Nanobody replacements against a Yersinia GyrI-like domain-containing protein

Target, the GyrI-like domain-containing protein from Yersinia: MKPKKILCSRKLVSGISVRTQNSEEFEPKTAKIGELWNTFFTRNLANNIPGRLADTPLVGVYSNYASDVNDYYDATAGVLVSGPNADFSCVVLHPGLYLVFEARGKMPEAIMEAWDGVWKYFEQHSEITRSYLSDYELYTGANEVQIYVGVED

Starting nanobody (the binder, numbered sequentially along its chain): QVQLQESGGGLVQAGGSLRLSCAVSGSSNFVGSVDWYRQAPGKQRELVASLIFVGLADYADSVKGRFTITRDNAKNTVYLQMNSLKPEDTAVYYCHATIFPSFRNPESDEYWGQGTQVTVSS

The two are predicted to dock like this:
């Protein structure tokens, strides 16, 4: 699969966040991203975050990397917003170049396949360097997701 | 140890309504989706509605606009509100869940409830 290369503008996401790493996320007892989304859904945050831009996708953001996914990073479940607020986390989607990977199908399998495609692509293309500024998932429908991976020029 | 318990089925006149419930218990793993399937006599089981972990829902064309899938914030329970019921909706309705440890550990398992009968009389 060949991802598309897109130049993105700065955007703001507001929601709830946790600090984690992939070793913690591999084990059910220490994994936090699932609980993050469960809380987002059960608190109805899609409808309760001030300043949400209308009719925009739900967003999962990975940011504030200590180095790469093998060390600590932030995961945020949220929505695109016009400005920050005091009650929820706010995270920047950094402007710049992104590779975009798409998946369609029944969730959660589709999002898992999309990330597998991301890992395989970067294993095969060592000439492309991830920026590790922000990466995000756009849930464009119940069976559609796009993954934006920040890259260096 | 994961259990899915359906309730709310029964007999209803055409044009009526029922609300099915599916309680999910016994899992420390991540619930990726909860779905309703149905199976009429002599037919294959079909997906009716799906509610995924981020809170988005999808519906079969045959029920769109009539059925609504929701989740109770205070309970680990998913509902299927079925309005404007037709005799064609007569089936056993099954709750289904896909559960996985996390995005970094993709080995998911599927779980099924025992089913609840919905009968719509003309």

All structures and binding outcomes below were predicted by computation, and none was measured.

Mutant 1. Phe53Tyr, Thr98Glu and Phe103Tyr were predicted to be favorable for binding. In CDR2, Tyr53 kept the old contacts with target Trp37 and Tyr139, added Met107 and Pro108, and hydrogen-bonded to Tyr139. In CDR3, Tyr103 stayed against target Ile33, exchanged Trp37 for Ile111, and hydrogen-bonded to Glu137. Glu98 gave up threonine's contact with target Pro108 and sat near the like-charged Glu109. The new hydroxyls plausibly outweighed that repulsion, though no replacement was tested alone. This mutant became the parent sequence.

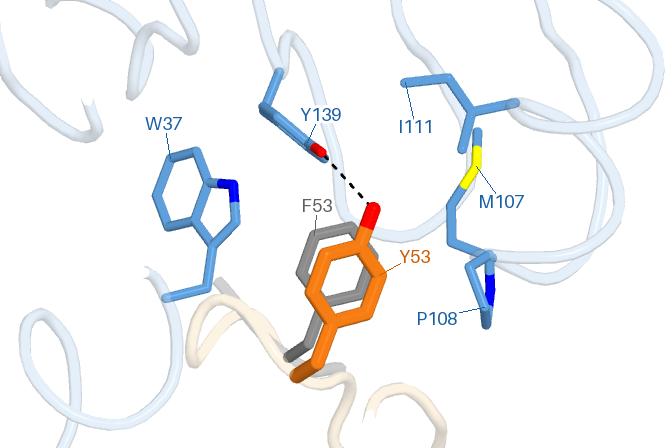
Phe53Tyr beside target Trp37, Met107, Pro108 and Tyr139, with the old side chain in gray, the new one in orange and target residues in blue. These views use one predicted model apiece and draw its polar contacts as dashes; only those that persist from model to model count as bonds in the text.

Mutant 2. The Val54Gly, Asn105Glu variant seemed, in the model, to bind less strongly than the parent sequence. Val54 in CDR2 had rested against target Trp37, Leu58 and Tyr139, and Asn105 in CDR3 had hydrogen-bonded to the backbone of target Phe26. The binder adopted a different pose, with Gly54 only grazing target Ser82 and Glu105 finding no lasting partner. Removing a side chain from that hydrophobic patch may have cost an anchor.

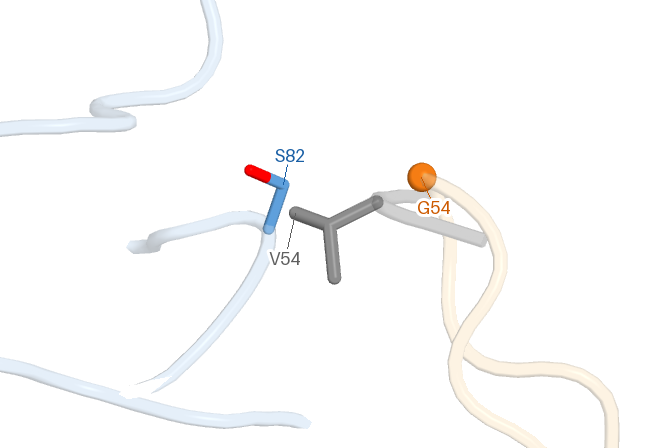
Val54Gly near target Ser82, with the old binder laid onto the new pose.

Mutant 3. For Val31Phe with Ile99Phe, the predicted call was better. Phe31 in CDR1 kept valine's contacts with target Gly34 and Pro108 and extended to Met112, a helical surface suited to a nonpolar ring. Position 99 in CDR3 had no stable target contact before or after. Elsewhere, binder Tyr103 gained a hydrogen bond to target Tyr62, while binder Arg104 and Asn105 lost theirs to target Tyr73 and Phe26. Both replacements were carried into the parent sequence.

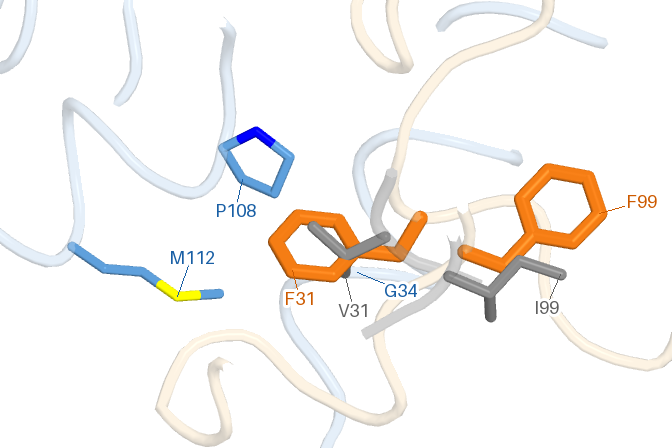
Val31Phe and Ile99Phe, shown with target Gly34, Pro108 and Met112.

Mutant 4. Val54Ile with Gly55Trp was expected to weaken binding greatly. The binder could no longer be placed on the target with confidence. In the parent sequence, Val54 had occupied the patch of target Trp37, Leu58 and Tyr139, and its neighbor Gly55 had just brushed target Phe41. Tryptophan may have been too bulky there, or CDR2 may have needed glycine's backbone freedom.

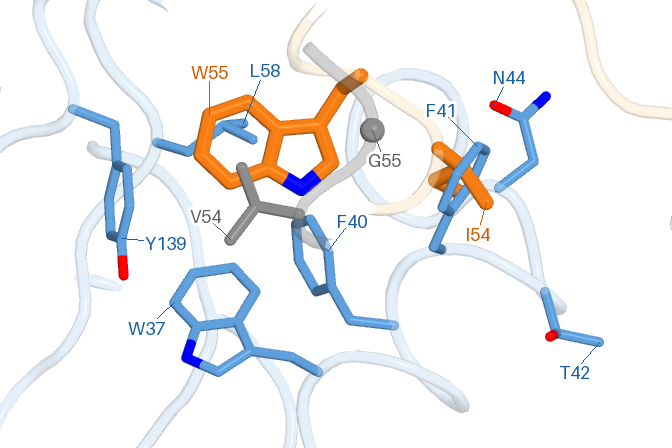
Val54Ile and Gly55Trp laid onto the earlier design's pose, near target Trp37, Phe41, Leu58 and Tyr139.

Mutant 5. Ile52Leu, Glu98Tyr and Tyr103Lys had a strongly unfavorable predicted effect. No reliable pose emerged. Ile52 in CDR2 had touched target Met107 and Ala142, and Glu98 had formed a salt bridge with target Lys106 in the current parent sequence. Tyr103 had lain against target Ile33 and Trp115 while hydrogen-bonding to Tyr62, Trp115 and Glu137. Lysine probably could not reproduce that mix of ring contact and polar bonding, although the lost acid at 98 could also have mattered.

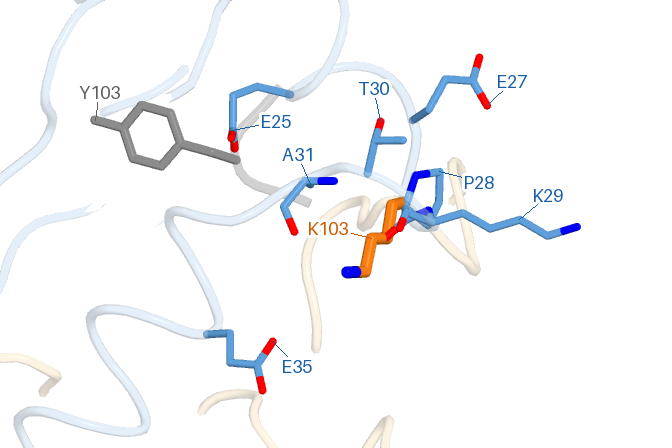
Tyr103Lys laid onto the earlier design's pose, near target Glu25, Pro28, Ala31 and Glu35.

Mutant 6. The variant with Val54Ile, Phe100Tyr and Arg104Asn appeared to have lower predicted affinity than the parent sequence. Ile54 kept valine's partners. In CDR3, Tyr100 held target Pro108 and Met112 but lost Glu109, and the shorter Asn104 reached only target Glu25, where arginine had also met Phe26 and Trp119. Binder Tyr53 lost its packing against target Tyr139, while binder Tyr103 picked up target Ile111. Arginine's length and charge likely suited its acidic and aromatic surroundings better. Since Ile54 allowed a pose here, Gly55Trp was the likelier problem in mutant 4.

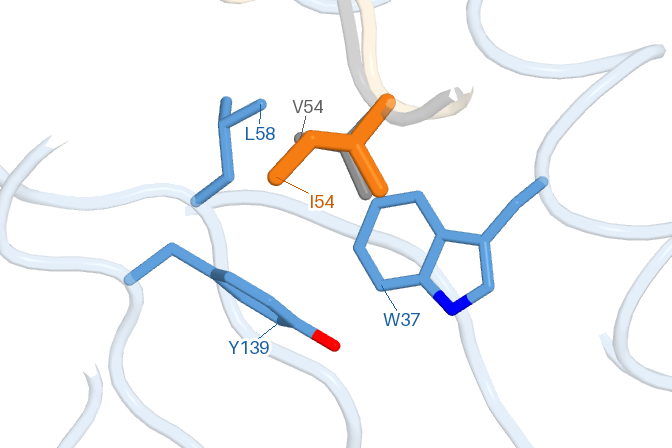
Val54Ile beside target Trp37, Leu58 and Tyr139.

Mutant 7. For Gly55Leu with Leu56Arg, the computed call was much worse. The model gave no trustworthy placement. Leu56 in CDR2 had covered target Leu58, Tyr139, Gly141 and Ala142, a largely nonpolar surface with little to offer a charged group. As in mutant 4, Gly55 had also been exchanged for a bulky residue, so either replacement could have been responsible.

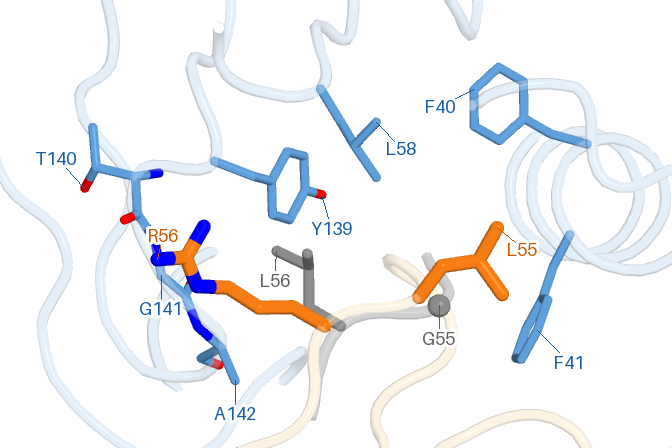
Gly55Leu and Leu56Arg laid onto the earlier design's pose, near target Phe41, Leu58, Tyr139 and Ala142.

Mutant 8. Phe31Tyr with Tyr103Ile was expected to weaken binding. Tyr31 kept target Gly34 but lost Pro108 and Met112, perhaps because its hydroxyl fitted that nonpolar surface poorly. Ile103 retained only target Ile33. Having neither ring nor hydroxyl, it gave up the contact with target Trp115 and all of tyrosine's hydrogen bonds.

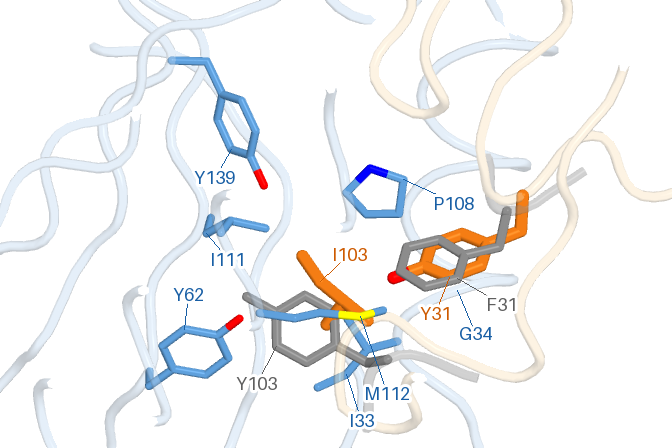
Phe31Tyr and Tyr103Ile, shown with target Ile33, Gly34, Tyr62, Pro108 and Met112.

Mutant 9. Phe31His and Arg104Lys were modelled as highly unfavorable for binding. The binder moved to another pose. His31 left target Gly34, Pro108 and Met112 for a glancing contact with Ala54, and Lys104 left target Glu25, Phe26 and Trp119 and scarcely reached Asp55. Lysine preserved the charge, so arginine's flat guanidinium group may have mattered, but the more polar ring at 31 was an equally possible cause.

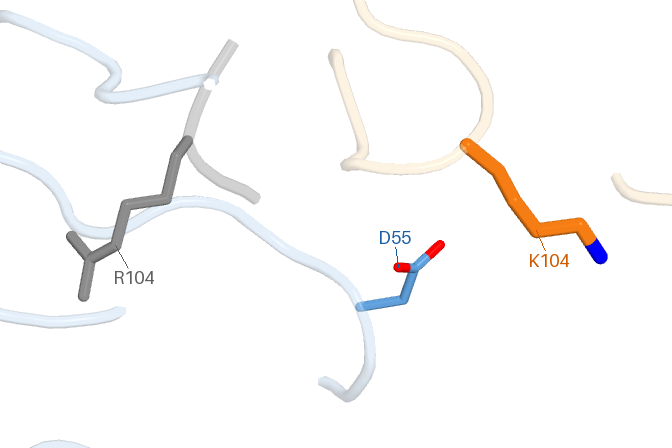
Arg104Lys near target Asp55, with the old binder laid onto the new pose.

Mutant 10. The Phe30Met, Leu56Met, Phe100Trp variant seemed, by prediction, to bind less strongly than the parent sequence. Phe30 in CDR1 had leaned on target Phe41, whereas Met30 made no persistent contact. Met56 kept most of leucine's partners but lost target Tyr139. Trp100 met the same target residues as phenylalanine, Pro108, Glu109 and Met112. The flexible methionines may have fitted less snugly than the side chains they replaced.

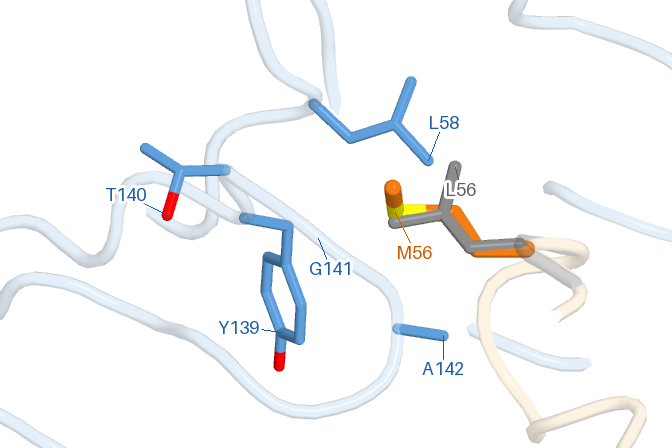
Leu56Met beside target Leu58, Tyr139, Gly141 and Ala142.

Mutant 11. For Asp58Tyr with Arg104Trp, the predicted call was much worse. Asp58 in CDR2 had hydrogen-bonded to Asn143 in a target loop, and Arg104 had lain along target Glu25, Phe26 and Trp119. Neither new aromatic residue held a stable contact, and binder Tyr103 lost its bond to target Tyr62. Aromatic bulk was apparently no substitute for these charged side chains.

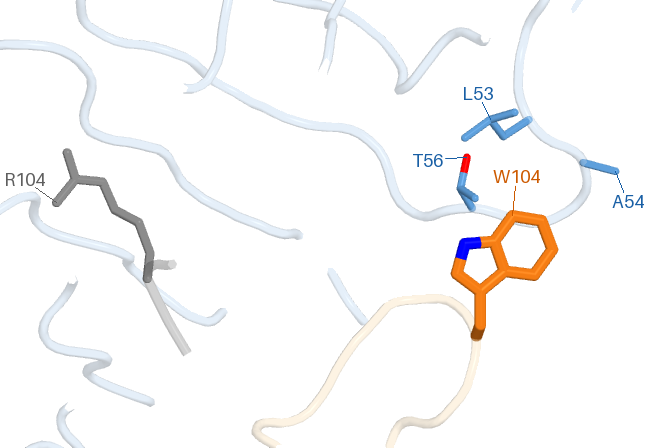
Arg104Trp near target Leu53, Ala54 and Thr56, with the old binder laid onto the new pose.

Mutant 12. Leu56Met with Tyr103Phe was expected to reduce affinity. This time Met56 kept all of leucine's partners. Phe103 touched target Ile33 and Ile111 but, lacking a hydroxyl, lost the hydrogen bonds to Tyr62, Trp115 and Glu137. Together with mutants 1 and 8, this suggested that the hydroxyl at 103 was valuable, though an effect of Met56 could not be excluded.

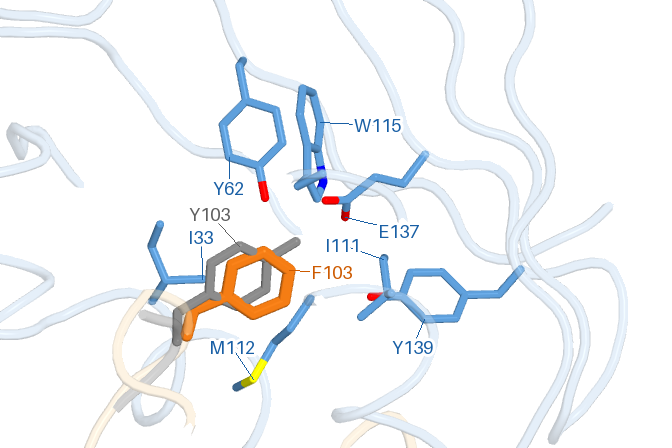
Tyr103Phe among target Ile33, Tyr62, Ile111, Trp115 and Glu137.

Mutant 13. Ile52Asn and Pro101Arg were predicted to be roughly neutral for binding. Asn52 traded nonpolar contacts with target Met107 and Ala142 for a hydrogen bond to the Ala142 backbone, possibly an even exchange. Arg101 in CDR3 met target Pro28 as proline had, and binder Tyr103 added target Ile111. The parent sequence stayed unchanged.

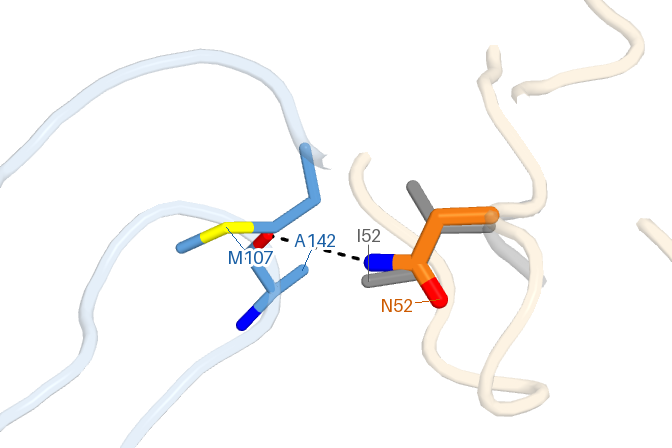
Ile52Asn beside target Met107 and Ala142.

Mutant 14. The Ser33Gly, Tyr53His variant appeared in the model to bind far less strongly than the parent sequence. Gly33 in CDR1 lost serine's hydrogen bond to target Lys106. His53 kept target Trp37 and the bond to Tyr139, but the smaller ring no longer reached Met107 or Pro108. Binder Phe31 also lost target Pro108 and Met112. Despite some new contacts elsewhere, the hold on this loop and the adjoining helix seemed to have loosened.

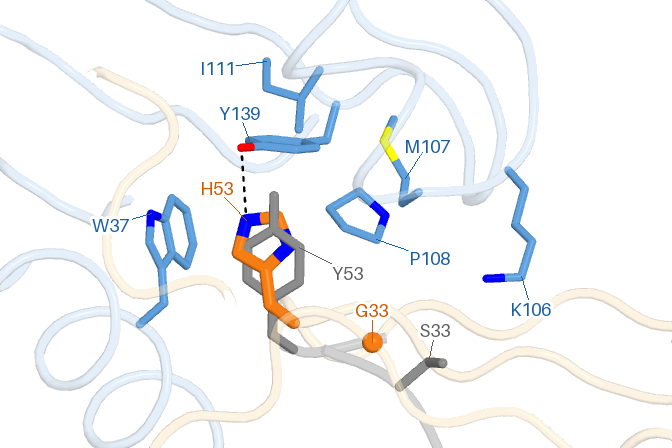
Ser33Gly and Tyr53His, shown with target Trp37, Lys106, Met107, Pro108 and Tyr139.

Mutant 15. For Phe31Val with Pro101Lys, the computed call was better. The restored Val31 made no lasting contact, but neighboring Phe30 took over target Gly34, Pro108 and Met112, so a phenyl ring still covered that surface. Lys101 met target Pro28, like proline and arginine before it. Binder Tyr53 lost target Met107, and binder Tyr103 lost its bond to target Tyr62, so the contacts did not clearly explain the gain. This mutant became the parent sequence.

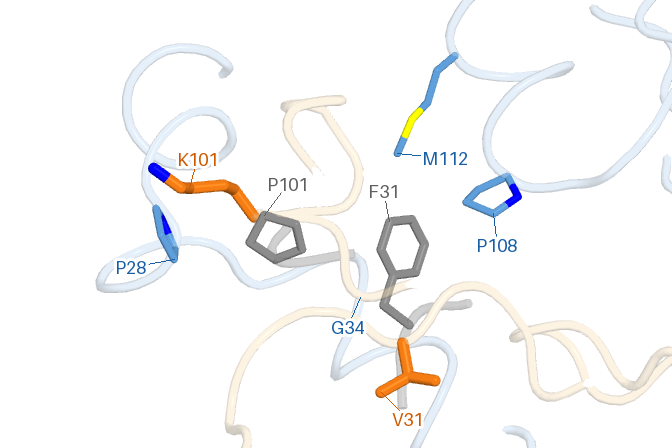
Phe31Val and Pro101Lys, shown with target Pro28, Gly34, Pro108 and Met112.

Mutant 16. Ile52Leu with Val54Met was expected to weaken binding. Leu52 kept target Met107 but swapped Ala142 for Pro108, while Met54 retained valine's partners. Binder Phe30 lost target Gly34, Pro108 and Met112, and binder Val31 recovered only Pro108. New contacts from binder Leu56 and Asp58 apparently did not compensate for the displaced ring.

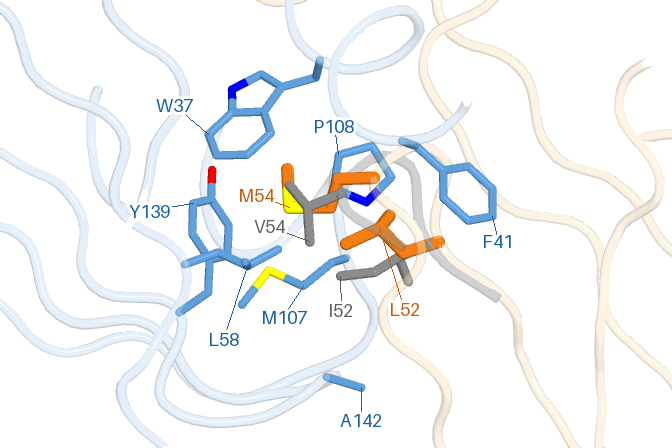
Ile52Leu and Val54Met, shown with target Trp37, Leu58, Met107, Pro108, Tyr139 and Ala142.

Mutant 15 was the best design overall, with a confidently modelled interface and far better predicted binding than the start. It carried Phe53Tyr, Thr98Glu, Ile99Phe, Pro101Lys and Phe103Tyr.

Final sequence: QVQLQESGGGLVQAGGSLRLSCAVSGSSNFVGSVDWYRQAPGKQRELVASLIYVGLADYADSVKGRFTITRDNAKNTVYLQMNSLKPEDTAVYYCHAEFFKSYRNPESDEYWGQGTQVTVSS

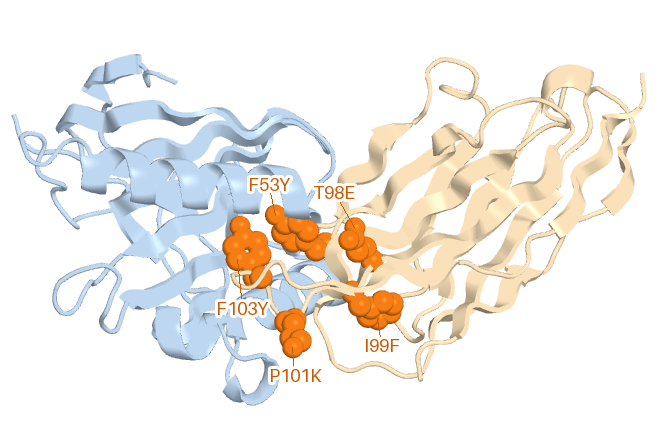
The final complex, with the target in pale blue, the binder in pale orange and side chains that differ from the start as orange spheres.

The predictions favored tyrosines at binder positions 53 and 103, pairing ring contacts with hydrogen bonds to target Tyr139 and Glu137. They favored a phenylalanine from position 30 or 31 over target Gly34, Pro108 and Met112, with binder Phe100 alongside. In CDR2, they favored Val54 and Leu56 on the hydrophobic surface around target Leu58, with glycine between them.

The preferred polar contacts were binder Ser33 and Asp35 with target Lys106, binder Asp58 with target Asn143, and binder Arg104 with target Glu25 and Trp119. Framework Arg71 and Asn73 met the target helix bearing Phe41 and Thr42. Position 101 appeared tolerant of basic residues, while the value of Glu98 and Phe99 remained uncertain.

The predictions disfavored mutants with bulk at 55, charge at 56, polar rings at 31, a smaller residue at 33, 53 or 54, or any tested replacement of Tyr103 or Arg104. Because replacements always came in groups, each of these preferences was an inference about the individual position.